Student: The target is a polyketide cyclase from Mycobacteriaceae: MSNKLRSVEGSSPCSAPAETVWAVWTDPSAWPGEVIEMGSVNGDFAVGSRVGVKVKGGVKTYSTLTRVERPSIWTSVTKFPGLTLTYEHTIEPHEAGTLLTERVIMGGAFAGVAHLALRRNLRETFTAVTGYIGQLAESRLPR

The starting binder is an antibody Fv: VH: QVQLQQPGSELVRPGASVKLSCKASGYDLTNKLVHWVKQRPGQGLEWIGNIYSPLNNANYNEKFKRKATLTVDTSSNTAYMELSSLTSEDSAVYFCTVGALEYWGQGTSVTVSS VL: DVVMTQTPLSLPVSLGDQASISCRSSQSLLTSNGVSYLHWYLQKPGQSPKLLIYKVSDRASGVPDRFSGSGSGTDFTLKISRVEAEDLGVYFCSQHKGKYVTFGGGTKLEIK

The predicted pose of the binder on its target:
């Protein structure tokens, strides 16, 4: 396998402030609705905790929090034999207010195959999920 | 200055459909939520749903899932709500609103009569 | 869904009186950041609703300081310290915590 980094991302802007986006995105119990079927965390939303998510039409996935830096970034990792998936969730300033990005970085022997097989679906999913989380945040405050 | 322009009234027959428009000026609907709210005469406000362009991502109050269809045309900066299978229960004023319900249109009065 | 209950349904006052309107939610509106997403609107006859108070207690731009909001969790109150003629109309609370917005049934503020 080549030593090339493989990643996929999707982004959506919203008008909510970063702290409001953060509050929604780090509270999995608020996620269920039209796009996300299930969200969970075992304990505090902190490094070492396990986050579960099921996007409608997808499978349940679990990942372990590795970085939680309010209000700008949280990351998590899922490991399989030969494949490591590192998820990055970033909140950045944007002209419309705030830009939400979800990105996965694929490593390991199967990263190239996983990237080819999943990139379109993940790009579409991350764009839909970031849009949905942004909608939840926007609906909380007049601005 | 944010303005949401809605037609003043629509007269429709039972069983028909109507498509209500909400044209924004001073506010770009691209990447914004547009909400719709129903108010029957002498009654309170009911949230119908919202839509987020460009994802065409709509959330509906369960009561309205089979009644309303929300769309946004970003090229004309206009949001739409289509109401189907109209009955007298659908006679009401319908508002569009943006900015987490800070800016409101003046409402369209829909009258369903035979 | 979160049910919002307003009391009273009608509140007759004399000009210059204090007025107090209650809004109660079927579930806590408190979120992990300590904020309750509860807002108040005034709708005058023939007009669309106008935002008065957001986040329980923050006044919207241009709203006089005789309007104040308070509460947390499930119980919220809008107070008007001295009612003026321009304050008459129907007041609504709304909750914005979840993916849906829900409104209270409204309180008509009217002259005795």

Where do they meet?

Tutor: Mainly along the target's last helix and tail, from Gln135 to Pro142, flanked by Pro13, Ser15 and the loop around Glu34. The structures and binding changes we discuss all come from computation, not experiment. Numbering is sequential along each chain, and residues not marked heavy or light are the target's.

Student: What happens with heavy p.Tyr52Leu + light p.Tyr37Arg?

Tutor: Heavy Tyr52 hydrogen-bonds to the Pro13 backbone and rests on Gln135, while light Tyr37 lies against Arg140 and Leu141. This candidate is predicted to diminish binding, and no reliable pose emerges. Leucine lacks the hydroxyl, and arginine may repel Arg140, so either could be responsible.

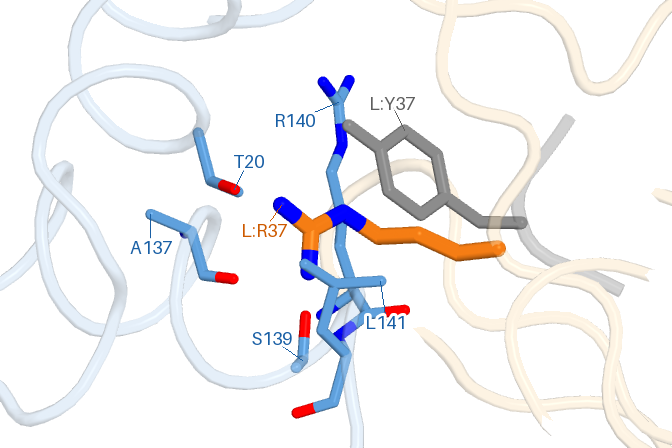
Light p.Tyr37Arg is overlaid on the earlier pose near Arg140 and Leu141, with the old side chain gray, the new one orange and target residues blue. The close-ups each come from a single predicted structure, whose polar contacts are dashed; the text counts only contacts that most of the models share.

Student: And heavy p.Tyr52Glu + light p.His96Tyr?

Tutor: The same heavy tyrosine changes, along with light His96, which bonds to the Ser139 backbone and touches Arg140. The pair comes out behind in the prediction, again with uncertain placement. Glutamate might repel Glu138, or tyrosine might be too long for the histidine's place.

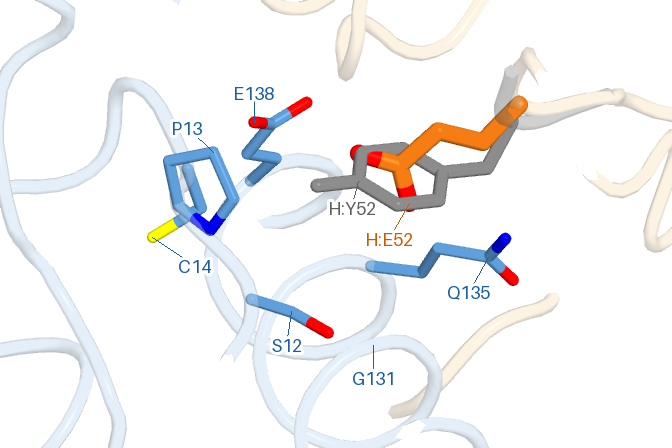
Heavy p.Tyr52Glu is overlaid on the earlier pose near Pro13, Gln135 and Glu138.

Student: What about heavy p.Leu55Gln + light p.Lys99Gln?

Tutor: Heavy Leu55 touches Gly131, and light Lys99 touches Gly33 and forms a salt bridge with Glu34. These mutations are predicted to boost binding, giving the best design so far. Heavy Gln55 has no lasting contact and some tail contacts go, but light Gln99 settles against Tyr132 and Leu136. A neutral amide may suit those largely nonpolar neighbours better than a charge.

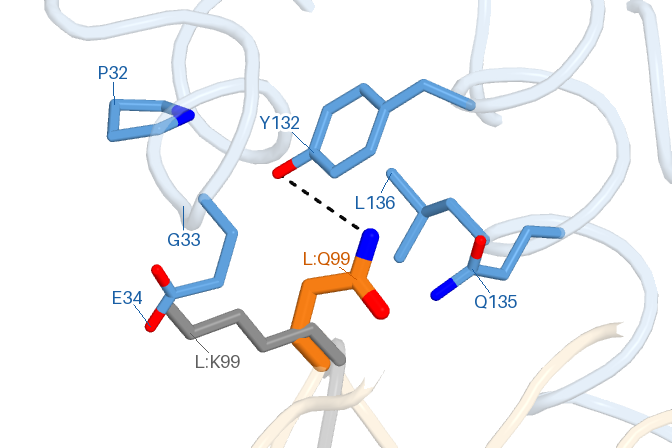
Light p.Lys99Gln appears with Glu34, Tyr132 and Leu136.

Student: How does light p.His39Arg + p.Tyr100Phe fare?

Tutor: Light His39 now only grazes Leu141 and Pro142, and light Tyr100 grazes Glu34. The candidate comes out far behind in the prediction. Without a trustworthy pose, I can only suspect that arginine crowds the tail or that the hydroxyl is missed.

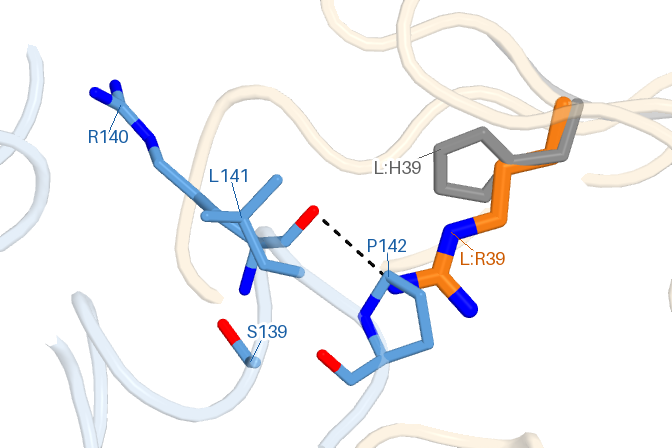
Light p.His39Arg is shown near Arg140, Leu141 and Pro142.

Student: And heavy p.Asn57Ala + light p.Gln99Lys?

Tutor: Heavy Asn57 brushes Gln135, and light Gln99 has its contacts with Tyr132 and Leu136. The change is predicted to diminish binding and leaves the pose unresolved. That fits a preference for glutamine at light 99, though the alanine may contribute.

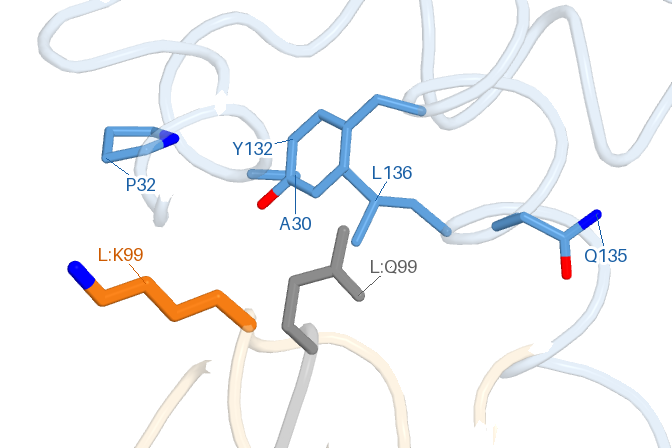
Light p.Gln99Lys appears with Pro32, Tyr132 and Leu136.

Student: What does heavy p.Asn31Asp + p.Gly99Met do?

Tutor: Heavy Asn31 lightly touches Pro13, Ser15 and Glu138, and heavy Gly99 skims Leu141 and Pro142. Together the mutations are predicted to diminish binding sharply, with no dependable pose. Methionine may not fit where glycine sat, and aspartate brings negative charge toward Glu138.

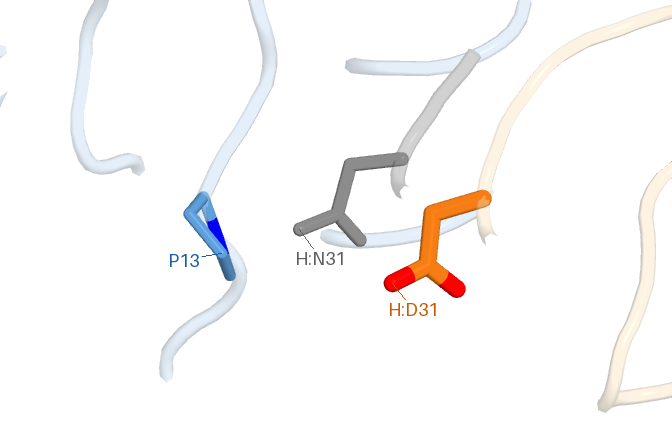
Heavy p.Asn31Asp is shown beside Pro13.

Student: And heavy p.Asn57Gln + p.Ala100Asn?

Tutor: Heavy Asn57 is at the fringe of Gln135, and heavy Ala100 sits against Leu141. This one comes out behind in the prediction. Its placement is unclear, but a larger, polar residue plausibly suits Leu141 less than a methyl group does.

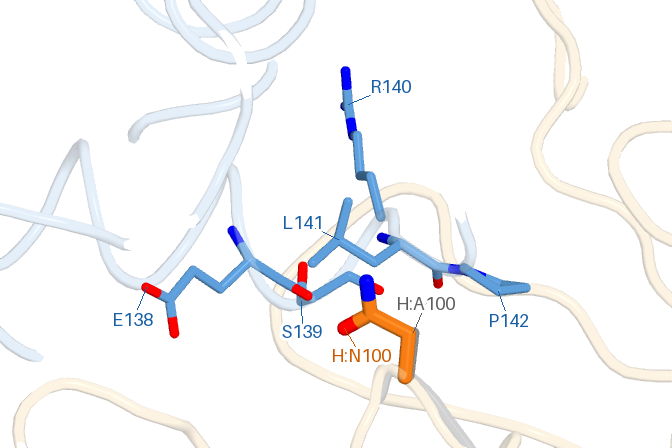
Heavy p.Ala100Asn is overlaid on the earlier pose near Ser139, Leu141 and Pro142.

Student: What about light p.Thr31Ala + p.Ala60Phe?

Tutor: Light Thr31 grazes Asp27 and Arg140, while light Ala60 has no persistent contact. The pair is predicted to boost binding greatly and becomes the best design so far. Light Ala31 stays marginal, but light Phe60 reaches Pro142. Heavy Ala100 also regains Pro142, and light His39 its bond to the Arg140 backbone. Aromatic rings pack well on proline, so phenylalanine is the likelier cause, though it never appears as a lone mutation.

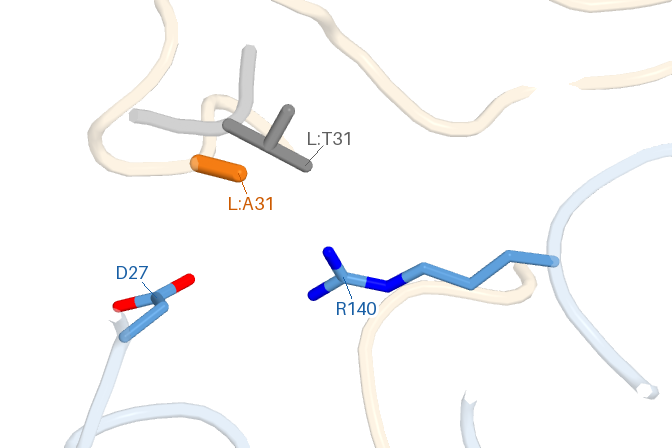
Light p.Thr31Ala appears with Asp27 and Arg140.

Student: And heavy p.Glu102His + light p.Tyr54Phe?

Tutor: Both original residues lie against Pro142. In the prediction this candidate comes out far behind. The pose shifts, and neither replacement keeps hold of the target. Both rings being aromatic is evidently not enough, and the carboxylate or hydroxyl may have helped shape the proline's cradle.

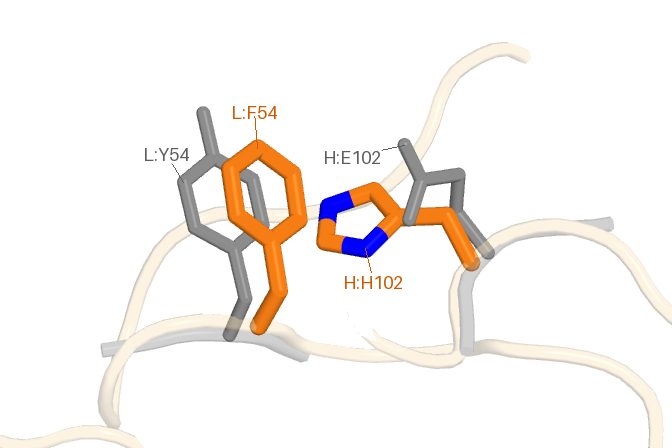
Heavy p.Glu102His + light p.Tyr54Phe is shown with the old binder overlaid on the new pose and no target residue near enough to draw.

Student: What happens with heavy p.Gln55Leu + light p.Gln99Lys?

Tutor: Heavy Gln55 skims Ser12 and Pro13. Light Gln99 contacts Gly33, Tyr132 and Leu136 and bonds to the Tyr132 backbone. Restoring the starting residues is predicted to diminish binding greatly. Heavy Leu55 makes only glancing contacts, and light Lys99 rests on Pro32 with no salt bridge. Losing the glutamine's hold on the helix probably matters most.

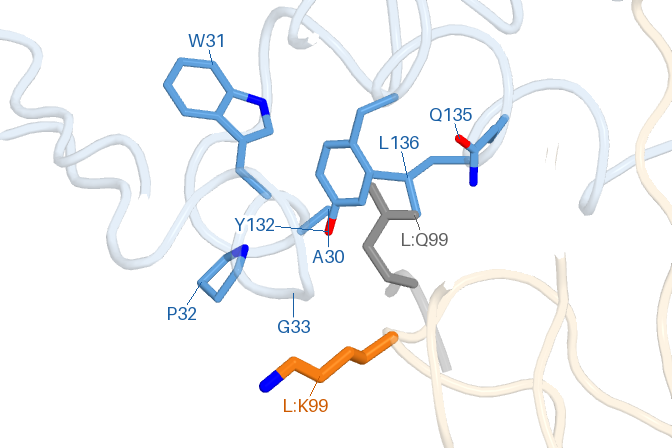
Light p.Gln99Lys is shown among Pro32, Gly33, Tyr132 and Leu136.

Student: And heavy p.Asn31Asp + p.Asn57Val?

Tutor: Heavy Asn31 now touches Ala96 and bonds through its backbone to Ser15, and heavy Asn57 hydrogen-bonds to Gln135. The candidate comes out behind in the prediction. Heavy Asp31 merely brushes Ser15 and Glu138, and heavy Val57 loses contact, so the missing hydrogen bonds are a likely cost.

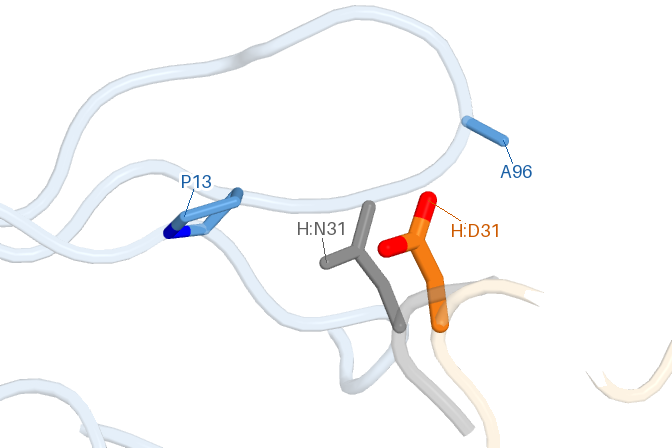
Heavy p.Asn31Asp appears with Pro13 and Ala96.

Student: How about heavy p.Asn57Thr + light p.Asn33His?

Tutor: Heavy Asn57 has that Gln135 bond, and light Asn33 just reaches Ala23. Predicted binding is essentially unchanged, so neither mutation is kept. Heavy Thr57 loses the bond, but heavy Asn59 picks one up with Gln135, and light His33 packs against Ala23. Gains and losses seem to cancel.

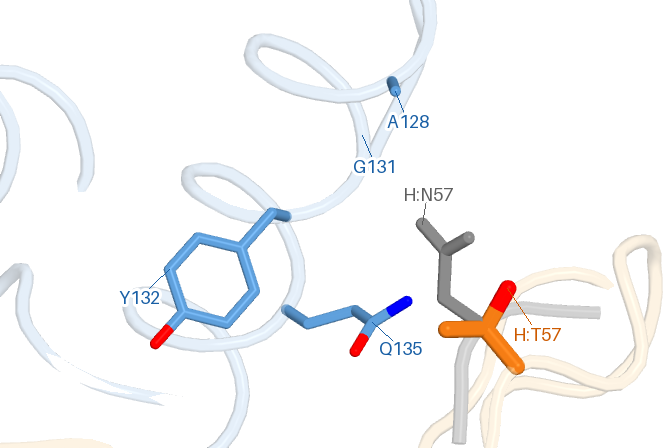
Heavy p.Asn57Thr is shown near Gly131, Tyr132 and Gln135.

Student: And heavy p.Asn59Ser + light p.Lys97His?

Tutor: Heavy Asn59 leans on Glu34, and light Lys97 bonds through its backbone to Arg140. This pair comes out ahead in the prediction, making it the best design so far. Heavy Ser59 eases away from Glu34, while light His97 keeps the backbone bond and adds one to Ser29. Heavy Tyr52 gains a bond to Glu138, and light Gln99 moves its bond to the Glu34 backbone. The Ser29 bond and reduced positive charge near Arg140 could both help.

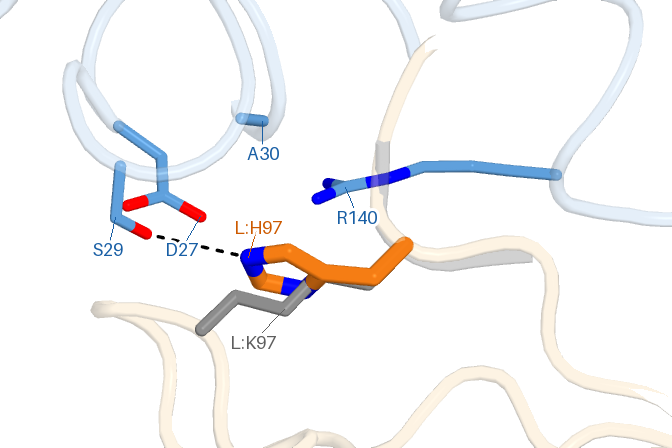
Light p.Lys97His appears with Asp27, Ser29 and Arg140.

Student: What does light p.Asn33Gln + p.His39Gln do?

Tutor: Light Asn33 grazes Ala23, and light His39 bonds to the Arg140 backbone. The mutations are predicted to diminish binding. Light Gln33 packs against Ala23, but light Gln39 only brushes Pro142. Although light His96 takes up bonding to Arg140, heavy Leu33 and heavy Tyr52 lose their bonds to Glu138. Light His39 may therefore help align the whole interface.

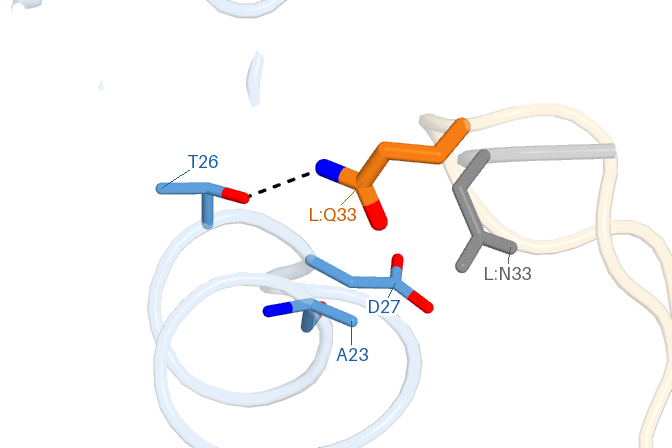
Light p.Asn33Gln is shown near Ala23, Thr26 and Asp27.

Student: And heavy p.Ala100Met + light p.Gln99Arg?

Tutor: Heavy Ala100 nestles against Ser139, Leu141 and Pro142, while light Gln99 spans Gly33, Glu34, Tyr132 and Leu136. The candidate comes out far behind in the prediction, with no credible pose. Both replacements are larger and may overfill snug spaces.

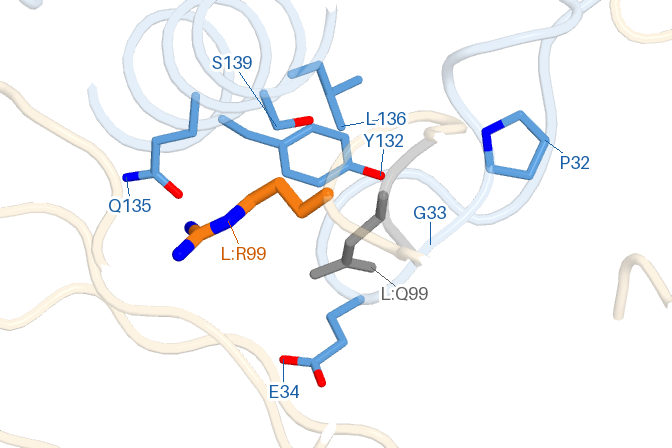
Light p.Gln99Arg is overlaid on the earlier pose near Glu34, Tyr132 and Leu136.

Student: Which design is best overall?

Tutor: The one carrying heavy p.Leu55Gln + p.Asn59Ser and light p.Thr31Ala + p.Ala60Phe + p.Lys97His + p.Lys99Gln. It comes out far ahead of the start in the prediction, with a confidently modelled interface.

Its sequence is: VH: QVQLQQPGSELVRPGASVKLSCKASGYDLTNKLVHWVKQRPGQGLEWIGNIYSPQNNASYNEKFKRKATLTVDTSSNTAYMELSSLTSEDSAVYFCTVGALEYWGQGTSVTVSS VL: DVVMTQTPLSLPVSLGDQASISCRSSQSLLASNGVSYLHWYLQKPGQSPKLLIYKVSDRFSGVPDRFSGSGSGTDFTLKISRVEAEDLGVYFCSQHHGQYVTFGGGTKLEIK

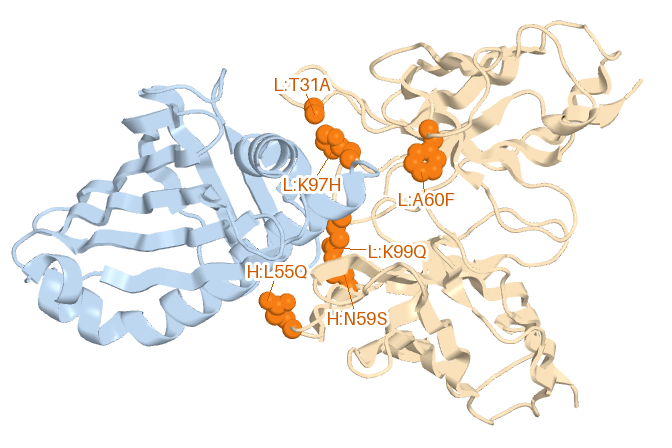
The whole final complex shows the target in pale blue, the binder in pale orange and the changed side chains as orange spheres.

Student: So what does this target want from a binder?

Tutor: The predictions favor enclosing its helix end and tail. Around Leu141 and Pro142, that means aromatic rings at light 37, 54 and 60, a small heavy Ala100, and heavy Glu102. Light His39 and His96 bond to the backbone of Arg140 and Ser139, and light His97 reaches Ser29. Heavy Tyr52 and Leu33 hold Gln135 and Glu138, heavy Asn31 meets Ser15, and a neutral light Gln99 links the Glu34 loop to Tyr132 and Leu136.

They disfavor extra bulk at heavy 99 and 100, positive charge at light 37, 39 and 99, and acids at heavy 31 and 52. Because the mutations all come in pairs, each single-position preference remains an inference.